Mutating a minibinder against holo-[acyl-carrier-protein] synthase

We start with a helical minibinder of 70 residues, which lays its third helix across a helical face of holo-[acyl-carrier-protein] synthase from Shewanella baltica and its second along a glycine-rich loop. Every structure and change in binding here comes from computation, not experiment.

Here is the target: MAIVGLGTDIVEIERIQAHVARAGDKLAKRVLTEAELAIYTGHSQPSRYLAKRFAAKEAAAKALGTGIGRGVSFQHIHIGNNEDGAPTIHFTEGALARLQQLKATVGHISIADEKSYAIATVIIESQ

And here is the starting design: SEEKKELLRELLKKAGYSDKQIDELVDYFMNNLDDEESRDNLFILAVIYADDDEELAEFLKVFFGDDDDQ

Predicted complex (target, then binder):
Amino acid sequence: MAIVGLGTDIVEIERIQAHVARAGDKLAKRVLTEAELAIYTGHSQPSRYLAKRFAAKEAAAKALGTGIGRGVSFQHIHIGNNEDGAPTIHFTEGALARLQQLKATVGHISIADEKSYAIATVIIESQ
Amino acid sequence: SEEKKELLRELLKKAGYSDKQIDELVDYFMNNLDDEESRDNLFILAVIYADDDEELAEFLKVFFGDDDDQ
């Protein structure tokens, strides 16, 4: 077993809030999967939810070694929760193909936020 | 164009990519500027990582000016 990727990202929540205020759900629709968008739409703090998901997906793309682009998109990455409520990360399409190219089987994610910032860290493991 | 490459390099530095990743992403985006998904990804990155509204406007004008802004 080996760590084959590590990525981190930090996002200023007010920057997300400003774009949501100007353009509505355009950013959310481009970043979030359909399932995440459904949660976002009913969320009590939608801009904070979006900031966490953006930070998570950017961190994941860095961990995959590609960044966003080069076959990996925000829509290929889904952040869910396990039975204990901890965040989980799932890959589809181009992101899954990249995960498989690295001979990796699992991603691990941690997400934190403060008043002004959301941060995420992703580790990709080969098993 | 060199102007597009330089703007993109500056943006990717702000996003926290390494120099090697920046070189690879610049090459990728410059070769895929007509691809809808690649354009969406560029837009998202610019919105989040440009330092201020002036820098964002310059980036969007250069990359999206005659076909997306109007």
């Amino acid at each position: 077993m080996a760590i084959v990727g590590l990525g981190t990202d930090i996002v200023e929540i007010e920057r997300i809030q400003a774009h949501v205020a100007r353009a509505g759900d355009k950013l959310a629709k481009r970043v979030l999967t359909e399932a995440e968008l459904a949660i976002y739409t009913g969320h009590s703090q939608p801009s904070r939810y979006l900031a966490k998901r953006f930070a998570a997906k950017e961190a994941a793309a860095k961990a995959l070694g590609t960044g966003i682009g080069r076959g990996v998109s925000f829509q290929h990455i889904h952040i869910g929760n396990n039975e204990d409520g901890a965040p989980t990360i799932h890959f589809t399409e181009g992101a899954l193909a990249r995960l498989q190219q690295l001979k990796a089987t699992v991603g691990h994610i941690s997400i934190a936020d403060e008043k002004s910032y959301a941060i995420a860290t992703v580790i990709i493991e080969s098993q | 164009s060199e102007e597009k490459k330089e703007l993109l390099r500056e943006l990717l530095k702000k996003a926290g990519y390494s120099d090697k990743q920046i070189d690879e992403l610049v090459d990728y985006f410059m070769n895929n500027l007509d691809d809808e998904e690649s354009r969406d990804n560029l837009f998202i990155l610019a919105v989040i990582y440009a330092d201020d509204d002036e820098e964002l406007a310059e980036f969007l004008k250069v990359f999206f000016g005659d076909d997306d802004d109007q």

On the binder's third helix, I44, I48 and Y49 gather around target F54, in a largely hydrophobic patch. On its second helix, E24, L25 and Y28 meet target R70, part of the loop running from G65 to S73. Binder Y17 reaches between that loop and target E58 and K62. Mutations are always in the binder, and each candidate is made from, and compared with, the best design so far, which we call the incumbent.

Candidate 1. Applied to this binder, L25V with L45A is predicted to be detrimental to binding. In the incumbent, L25 rests against target R70, while L45, on the third helix, grazes target E58 and I68. Both side chains shrink, which may loosen the packing, but the candidate cannot be placed reliably on the target, so its new contacts are unknown.

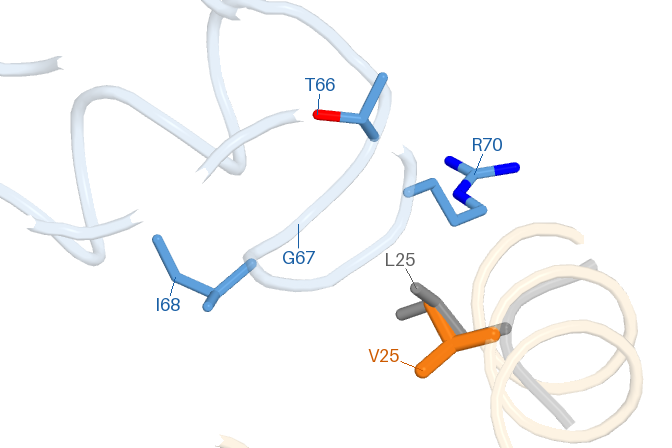
L25V near target T66, G67, I68 and R70, with the old side chain in gray, the new one in orange and target residues in blue. These views use one predicted model apiece and draw its polar contacts as dashes; the description keeps to bonds found in a majority of the models.

Candidate 2. For Y17R with E37T, the predicted call is far worse. Binder Y17 hydrogen-bonds to target E58 and the backbone of I68, and binder E37, on the third helix, to target S73. No dependable pose emerges afterward. Arginine may be unwelcome beside the positive target K62, and threonine may be too short, but we cannot separate the effects.

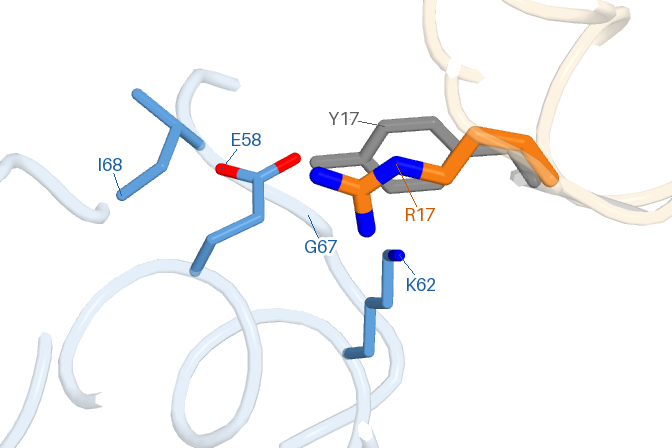
Y17R, laid onto the earlier design's pose, with target E58, K62, G67 and I68.

Candidate 3. The variant with N41E and V47I probably binds worse, according to the prediction. Both positions are on the third helix, where N41 touches target I68, and V47 meets target H19 through packing and a backbone hydrogen bond. One mutation adds charge and the other bulk, but the resulting placement is too uncertain to tell us which matters.

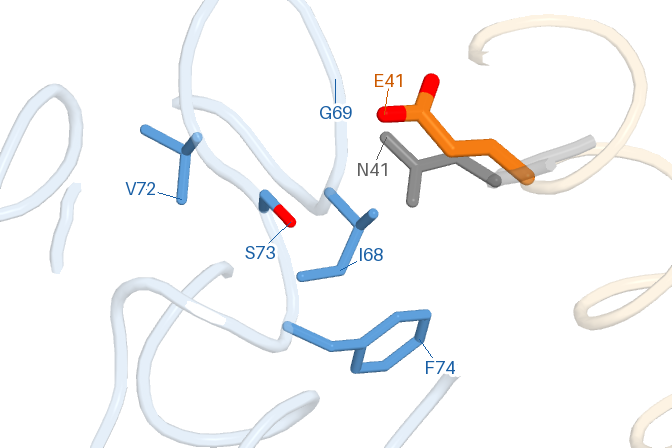
N41E with target I68, G69, V72, S73 and F74.

Candidate 4. Y49D alone is predicted to be highly detrimental to binding. At the end of the third helix, Y49 leans on target F54 and hydrogen-bonds to target D9. We have no trustworthy pose for the variant, but aspartate gives up the ring and would bring a negative charge toward target D9 and E58, a plausible reason for the loss.

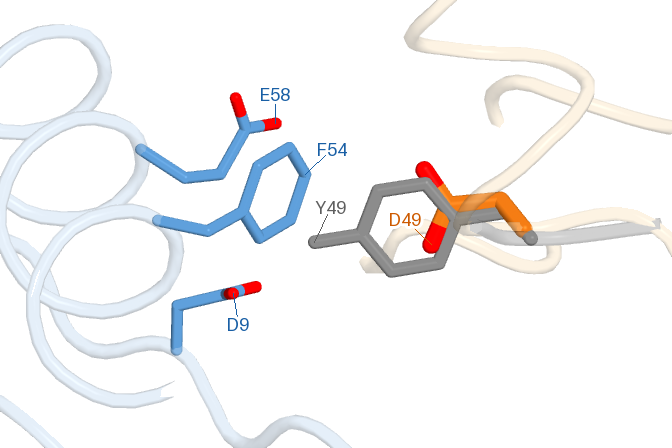
Y49D, laid onto the earlier design's pose, with target D9, F54 and E58.

Candidate 5. For A15G with I44A, the computed call is better. Position 15, on the first helix, keeps its backbone hydrogen bond to target K62. Binder I44 touches target L27, R30, V31, F54 and F74, whereas alanine reaches only F74. Yet new packing appears elsewhere: binder L25, D40 and F43 meet target G69, R30 and H19, respectively. Perhaps smaller side chains let the helices settle more comfortably. Both mutations enter the incumbent.

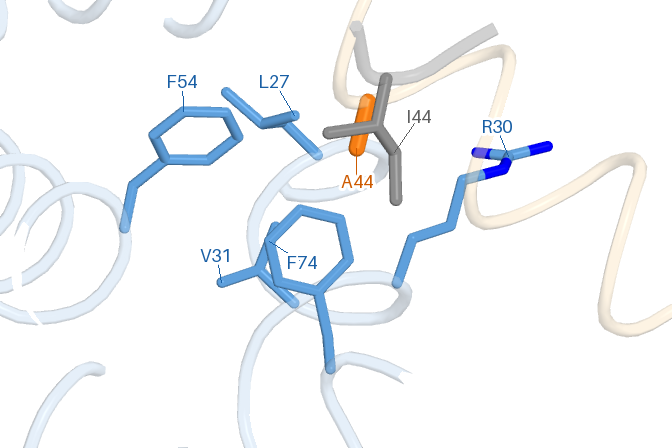
I44A with target L27, R30, V31, F54 and F74.

Candidate 6. Applied to this incumbent, A44L with L45Q is predicted to harm binding severely. Binder A44 sits against target F74, and L45 lightly brushes target F54, E58, I68 and F74. The variant finds no convincing pose. Renewed bulk at 44 could be responsible, as could a polar amide in the mostly hydrophobic surroundings of 45.

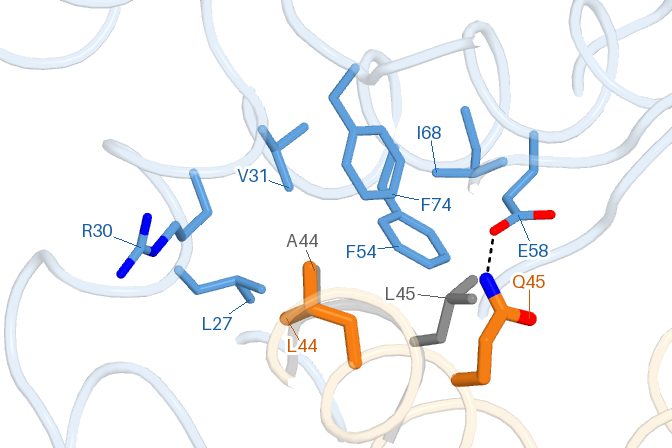
A44L and L45Q with target L27, R30, V31, F54, E58, I68 and F74.

Candidate 7. For E24A with L25F, the predicted call is worse. Alanine still touches target R70 but cannot keep the glutamate's salt bridge. Phenylalanine shifts position 25 from target G69 and R70 to T66 and G67, and binder Y49 comes off target F54. The missing charge pair, displacement by the ring, or both may account for the decline.

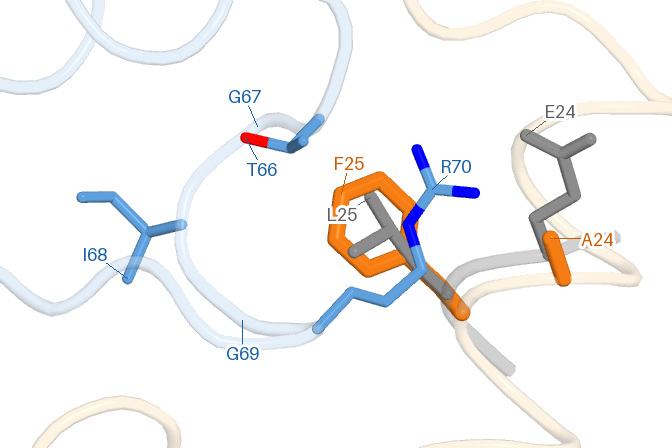
L25F and E24A with target T66, G67, I68, G69 and R70.

Candidate 8. The variant with N41E alone is expected to bind worse. In this incumbent, N41 nestles against target I68, S73 and F74 and hydrogen-bonds to S73. Glutamate keeps only I68, and losses elsewhere include the hydrogen bond from binder E37 to target H76. With the mutation now isolated, we can infer that a short, neutral amide suits this spot better than a longer acid.

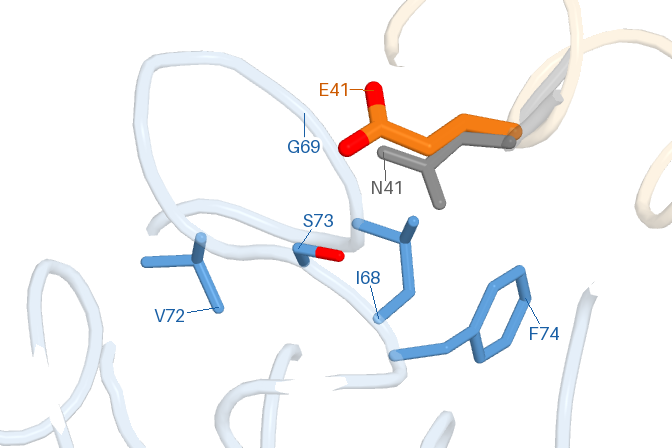
N41E beside target I68, G69, V72, S73 and F74.

Candidate 9. On its own, L25N is predicted to be highly beneficial for binding. Leucine simply lies against target G69 and R70. Asparagine stays against R70 and hydrogen-bonds to the target backbone at T66 and I68. Binder Q21 also gains a hydrogen bond to the backbone of target G65, and binder L45 closes on target F74. A glycine-rich loop leaves its backbone accessible, which likely rewards a small amide. We carry L25N forward.

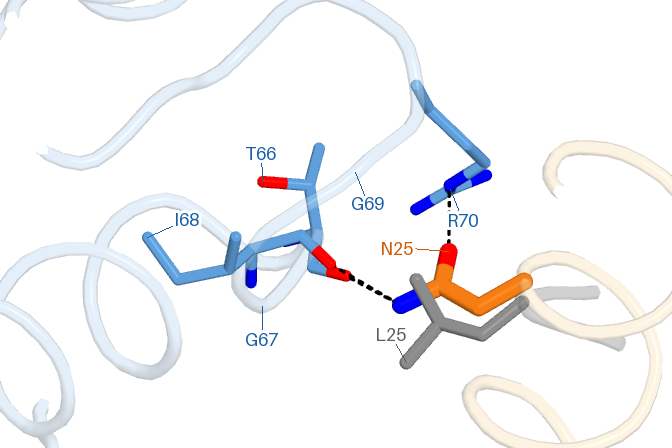
L25N with target T66, G67, I68, G69 and R70.

Candidate 10. For G16A with E37I, the modelled call is far worse. Loop position 16 hardly meets target K62 before or after. Isoleucine at 37, however, forfeits the hydrogen bonds to target S73 and H76, and removing the charge near target E93 does not rescue the candidate. Those lost bonds are a tempting explanation, although the binder's loop may also need glycine's flexibility.

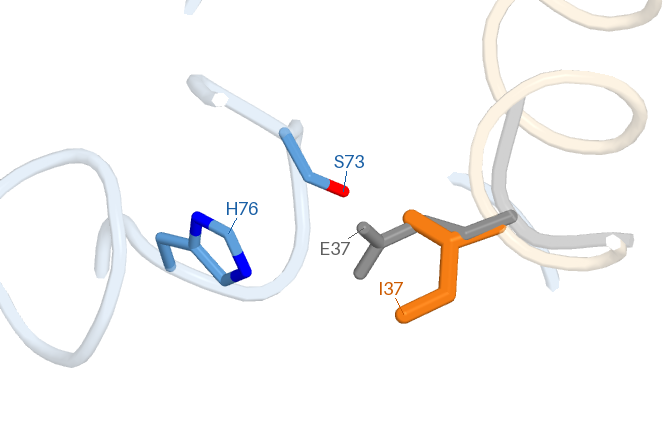
E37I with target S73 and H76.

Candidate 11. The D51Q variant probably binds about equally, as modelled. This position lies in the loop after the third helix, and both aspartate and glutamine only skim target R15. The charge seems to contribute little at the rim of the interface, and the incumbent keeps D51.

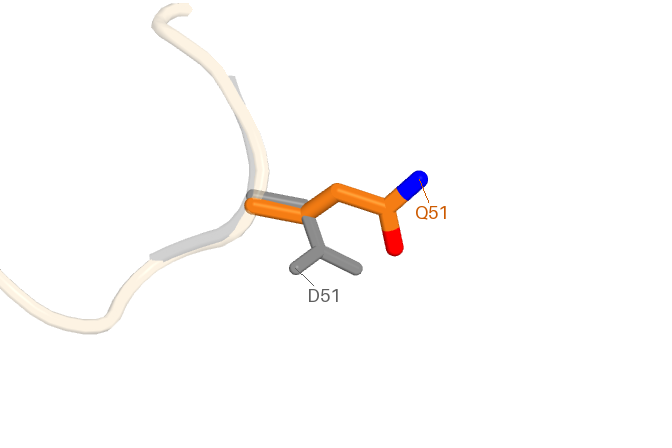
D51Q, with no target residue close enough to be drawn.

Candidate 12. Together, N41Q and F43Y are predicted to be neutral for binding. Tyrosine keeps the ring's contacts with target H19 and R30, adds target K26, and hydrogen-bonds to H19. Glutamine at 41 lets go of target S73 and F74, retaining only I68, as glutamate does. A gain and a loss may be cancelling, and the incumbent stays.

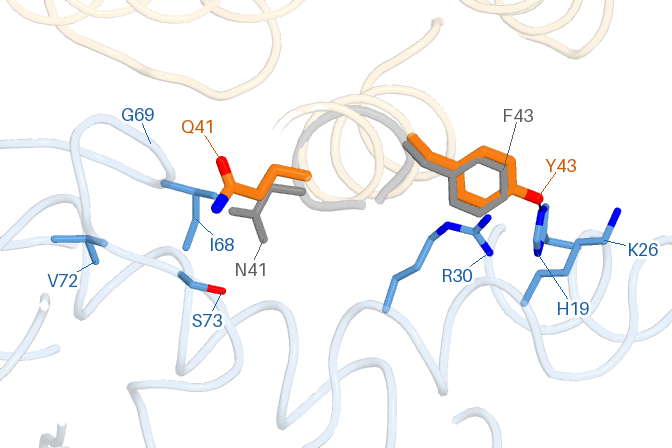
F43Y and N41Q with target H19, K26, R30, I68, G69, V72 and S73.

Candidate 13. For F43Y with I48V, the predicted call is better. Y43 again adds target K26 and the hydrogen bond to H19. Valine at 48 keeps target V11 and F54, gives up I16, and makes a backbone hydrogen bond to target R15. Binder Y49 also gains a hydrogen bond to target E58. Keeping N41 may let the tyrosine pay off, or the smaller valine may help in itself. Neither mutation is tested alone, and both go forward.

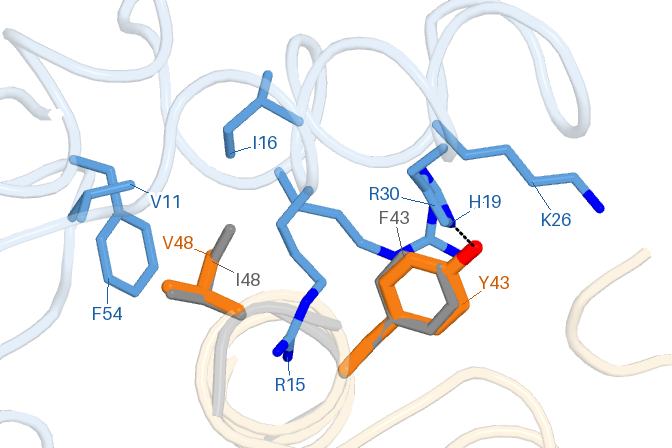
I48V and F43Y with target V11, R15, I16, H19, K26, R30 and F54.

Candidate 14. The variant with N25L and Y28L is expected to bind far worse. Leucine at 25 trades the hydrogen bonds to the target backbone for plain packing against target G69 and R70. Leucine at 28 keeps R70 but loses G69, and binder Q21 releases target G65. Undoing L25N likely explains much of this, leaving the cost of Y28L uncertain.

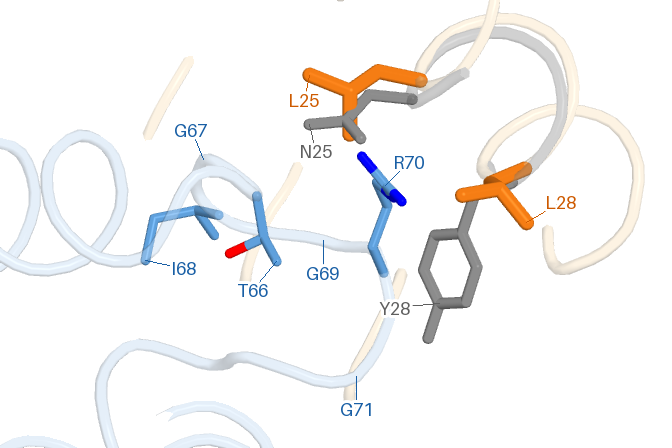
N25L and Y28L with target T66, G67, I68, G69, R70 and G71.

Candidate 15. Applied together, G15R, A50N and D69L are predicted to be detrimental to binding. The new arginine forms salt bridges with target D9 and E58, but sits near the like charge of target K62, and binder Y17 and N25 lose their hydrogen bonds to target I68. Position 50 keeps its backbone bond to target R15, and position 69, in the tail, has no lasting contact either way. The salt bridges may come at too high a price nearby.

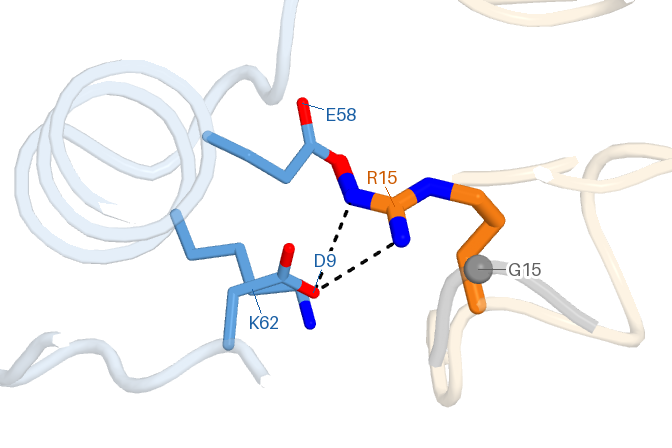
G15R with target D9, E58 and K62.

Candidate 16. For V47A with D69Y, the computed call is no real difference. Alanine keeps target H19 but loses L27, which binder V48 picks up along with target I16. The tail's new tyrosine finds target R30, while binder E37 drops its hydrogen bond to target S73. These exchanges appear to balance, and neither mutation is kept.

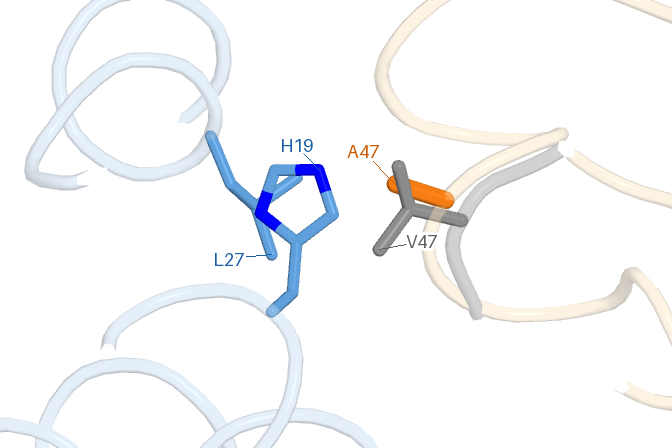
V47A with target H19 and L27.

Candidate 17. The variant with Y43R and D53E probably binds about equally, by prediction. Arginine gives up target H19 and K26 and lies against the similarly charged target R30. On the fourth helix, glutamate at 53 preserves the salt bridge to target R22. We might expect a penalty here, so the contacts do not explain the tie. The incumbent stands.

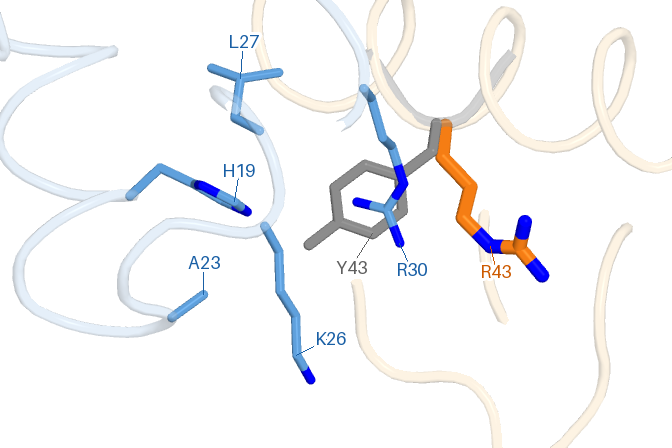
Y43R with target H19, A23, K26, L27 and R30.

Candidate 18. In this binder, G15W with A44Y is predicted to be strongly detrimental to binding. Tryptophan retains the backbone bond to target K62, while tyrosine shifts position 44 from target F74 to L27 and R30. Binder Y28 gains a hydrogen bond to the target loop's backbone, but binder Y17 and Q21 lose theirs. Large rings in place of tiny residues plausibly disturb how the binder sits.

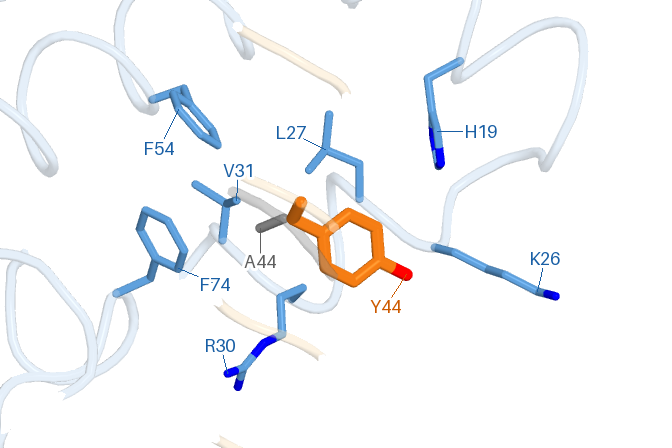
A44Y with target H19, K26, L27, R30, V31, F54 and F74.

Candidate 19. For Q21M, F29Y and L45M, the predicted call is better. On the second helix, methionine at 21 exchanges a hydrogen bond to target G65 for packing along target K62, G65 and T66. Tyrosine at 29 stays against target G69 and hydrogen-bonds to the backbone of target I68, as binder N25 loses its own bond there. M45 keeps the leucine's contacts with target I68 and F74. A closer fit around the loop may explain the gain, though no mutation can claim it alone. All three are kept.

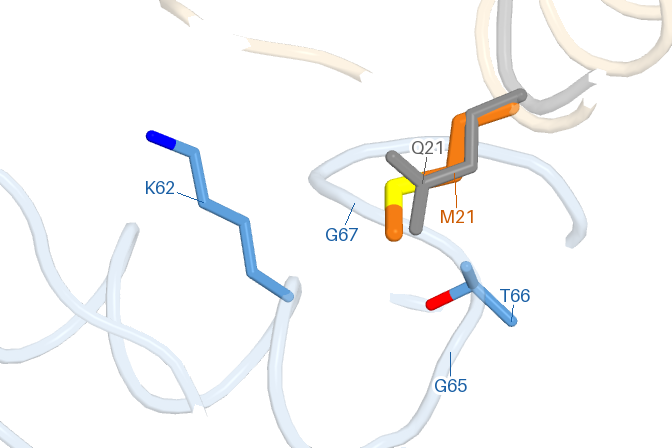
Q21M with target K62, G65, T66 and G67.

That last candidate is the best overall, and it is predicted to bind far better than the starting design. It carries A15G, Q21M, L25N, F29Y, F43Y, I44A, L45M and I48V, and its interface is modelled with confidence.

Here is its sequence: SEEKKELLRELLKKGGYSDKMIDENVDYYMNNLDDEESRDNLYAMAVVYADDDEELAEFLKVFFGDDDDQ

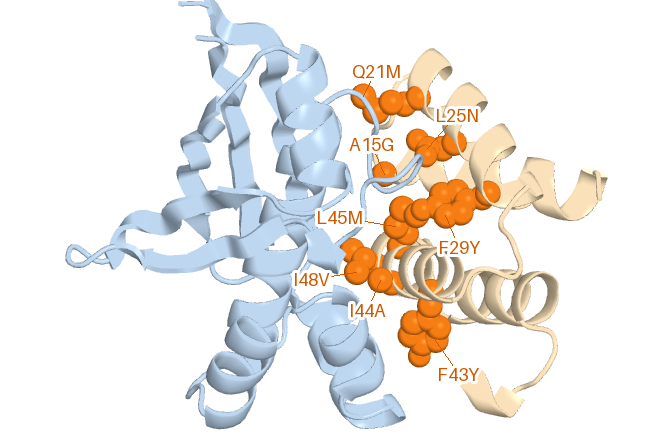
The whole final complex, with the target in pale blue, the binder in pale orange and side chains that differ from the start as orange spheres.

So what does this target want? Along its glycine-rich loop, the predictions favor side chains that hydrogen-bond to backbone. Asparagine at binder position 25 is the clearest case, accompanied by tyrosines at 17 and 29, with methionine packing at 21 and an acid at 24 facing target R70. At the loop's far end, they favor a short amide at 41 and, less certainly, glutamate at 37, both engaging target S73.

Across the helical face, the predictions favor tyrosine at 49, spanning target F54 and the acidic D9 and E58, together with hydrophobic residues of modest size: alanine at 44, methionine or leucine at 45, and valine at 48. Tyrosine fits at 43, though that position appears tolerant, as do 47, 51 and 53. They argue against an acid at 41 or 49, a hydrophobic residue at 25, and, on the evidence of combined mutations, bulk at 15 or 44, where new contacts can arrive at the expense of the binder's hold on the target's loop.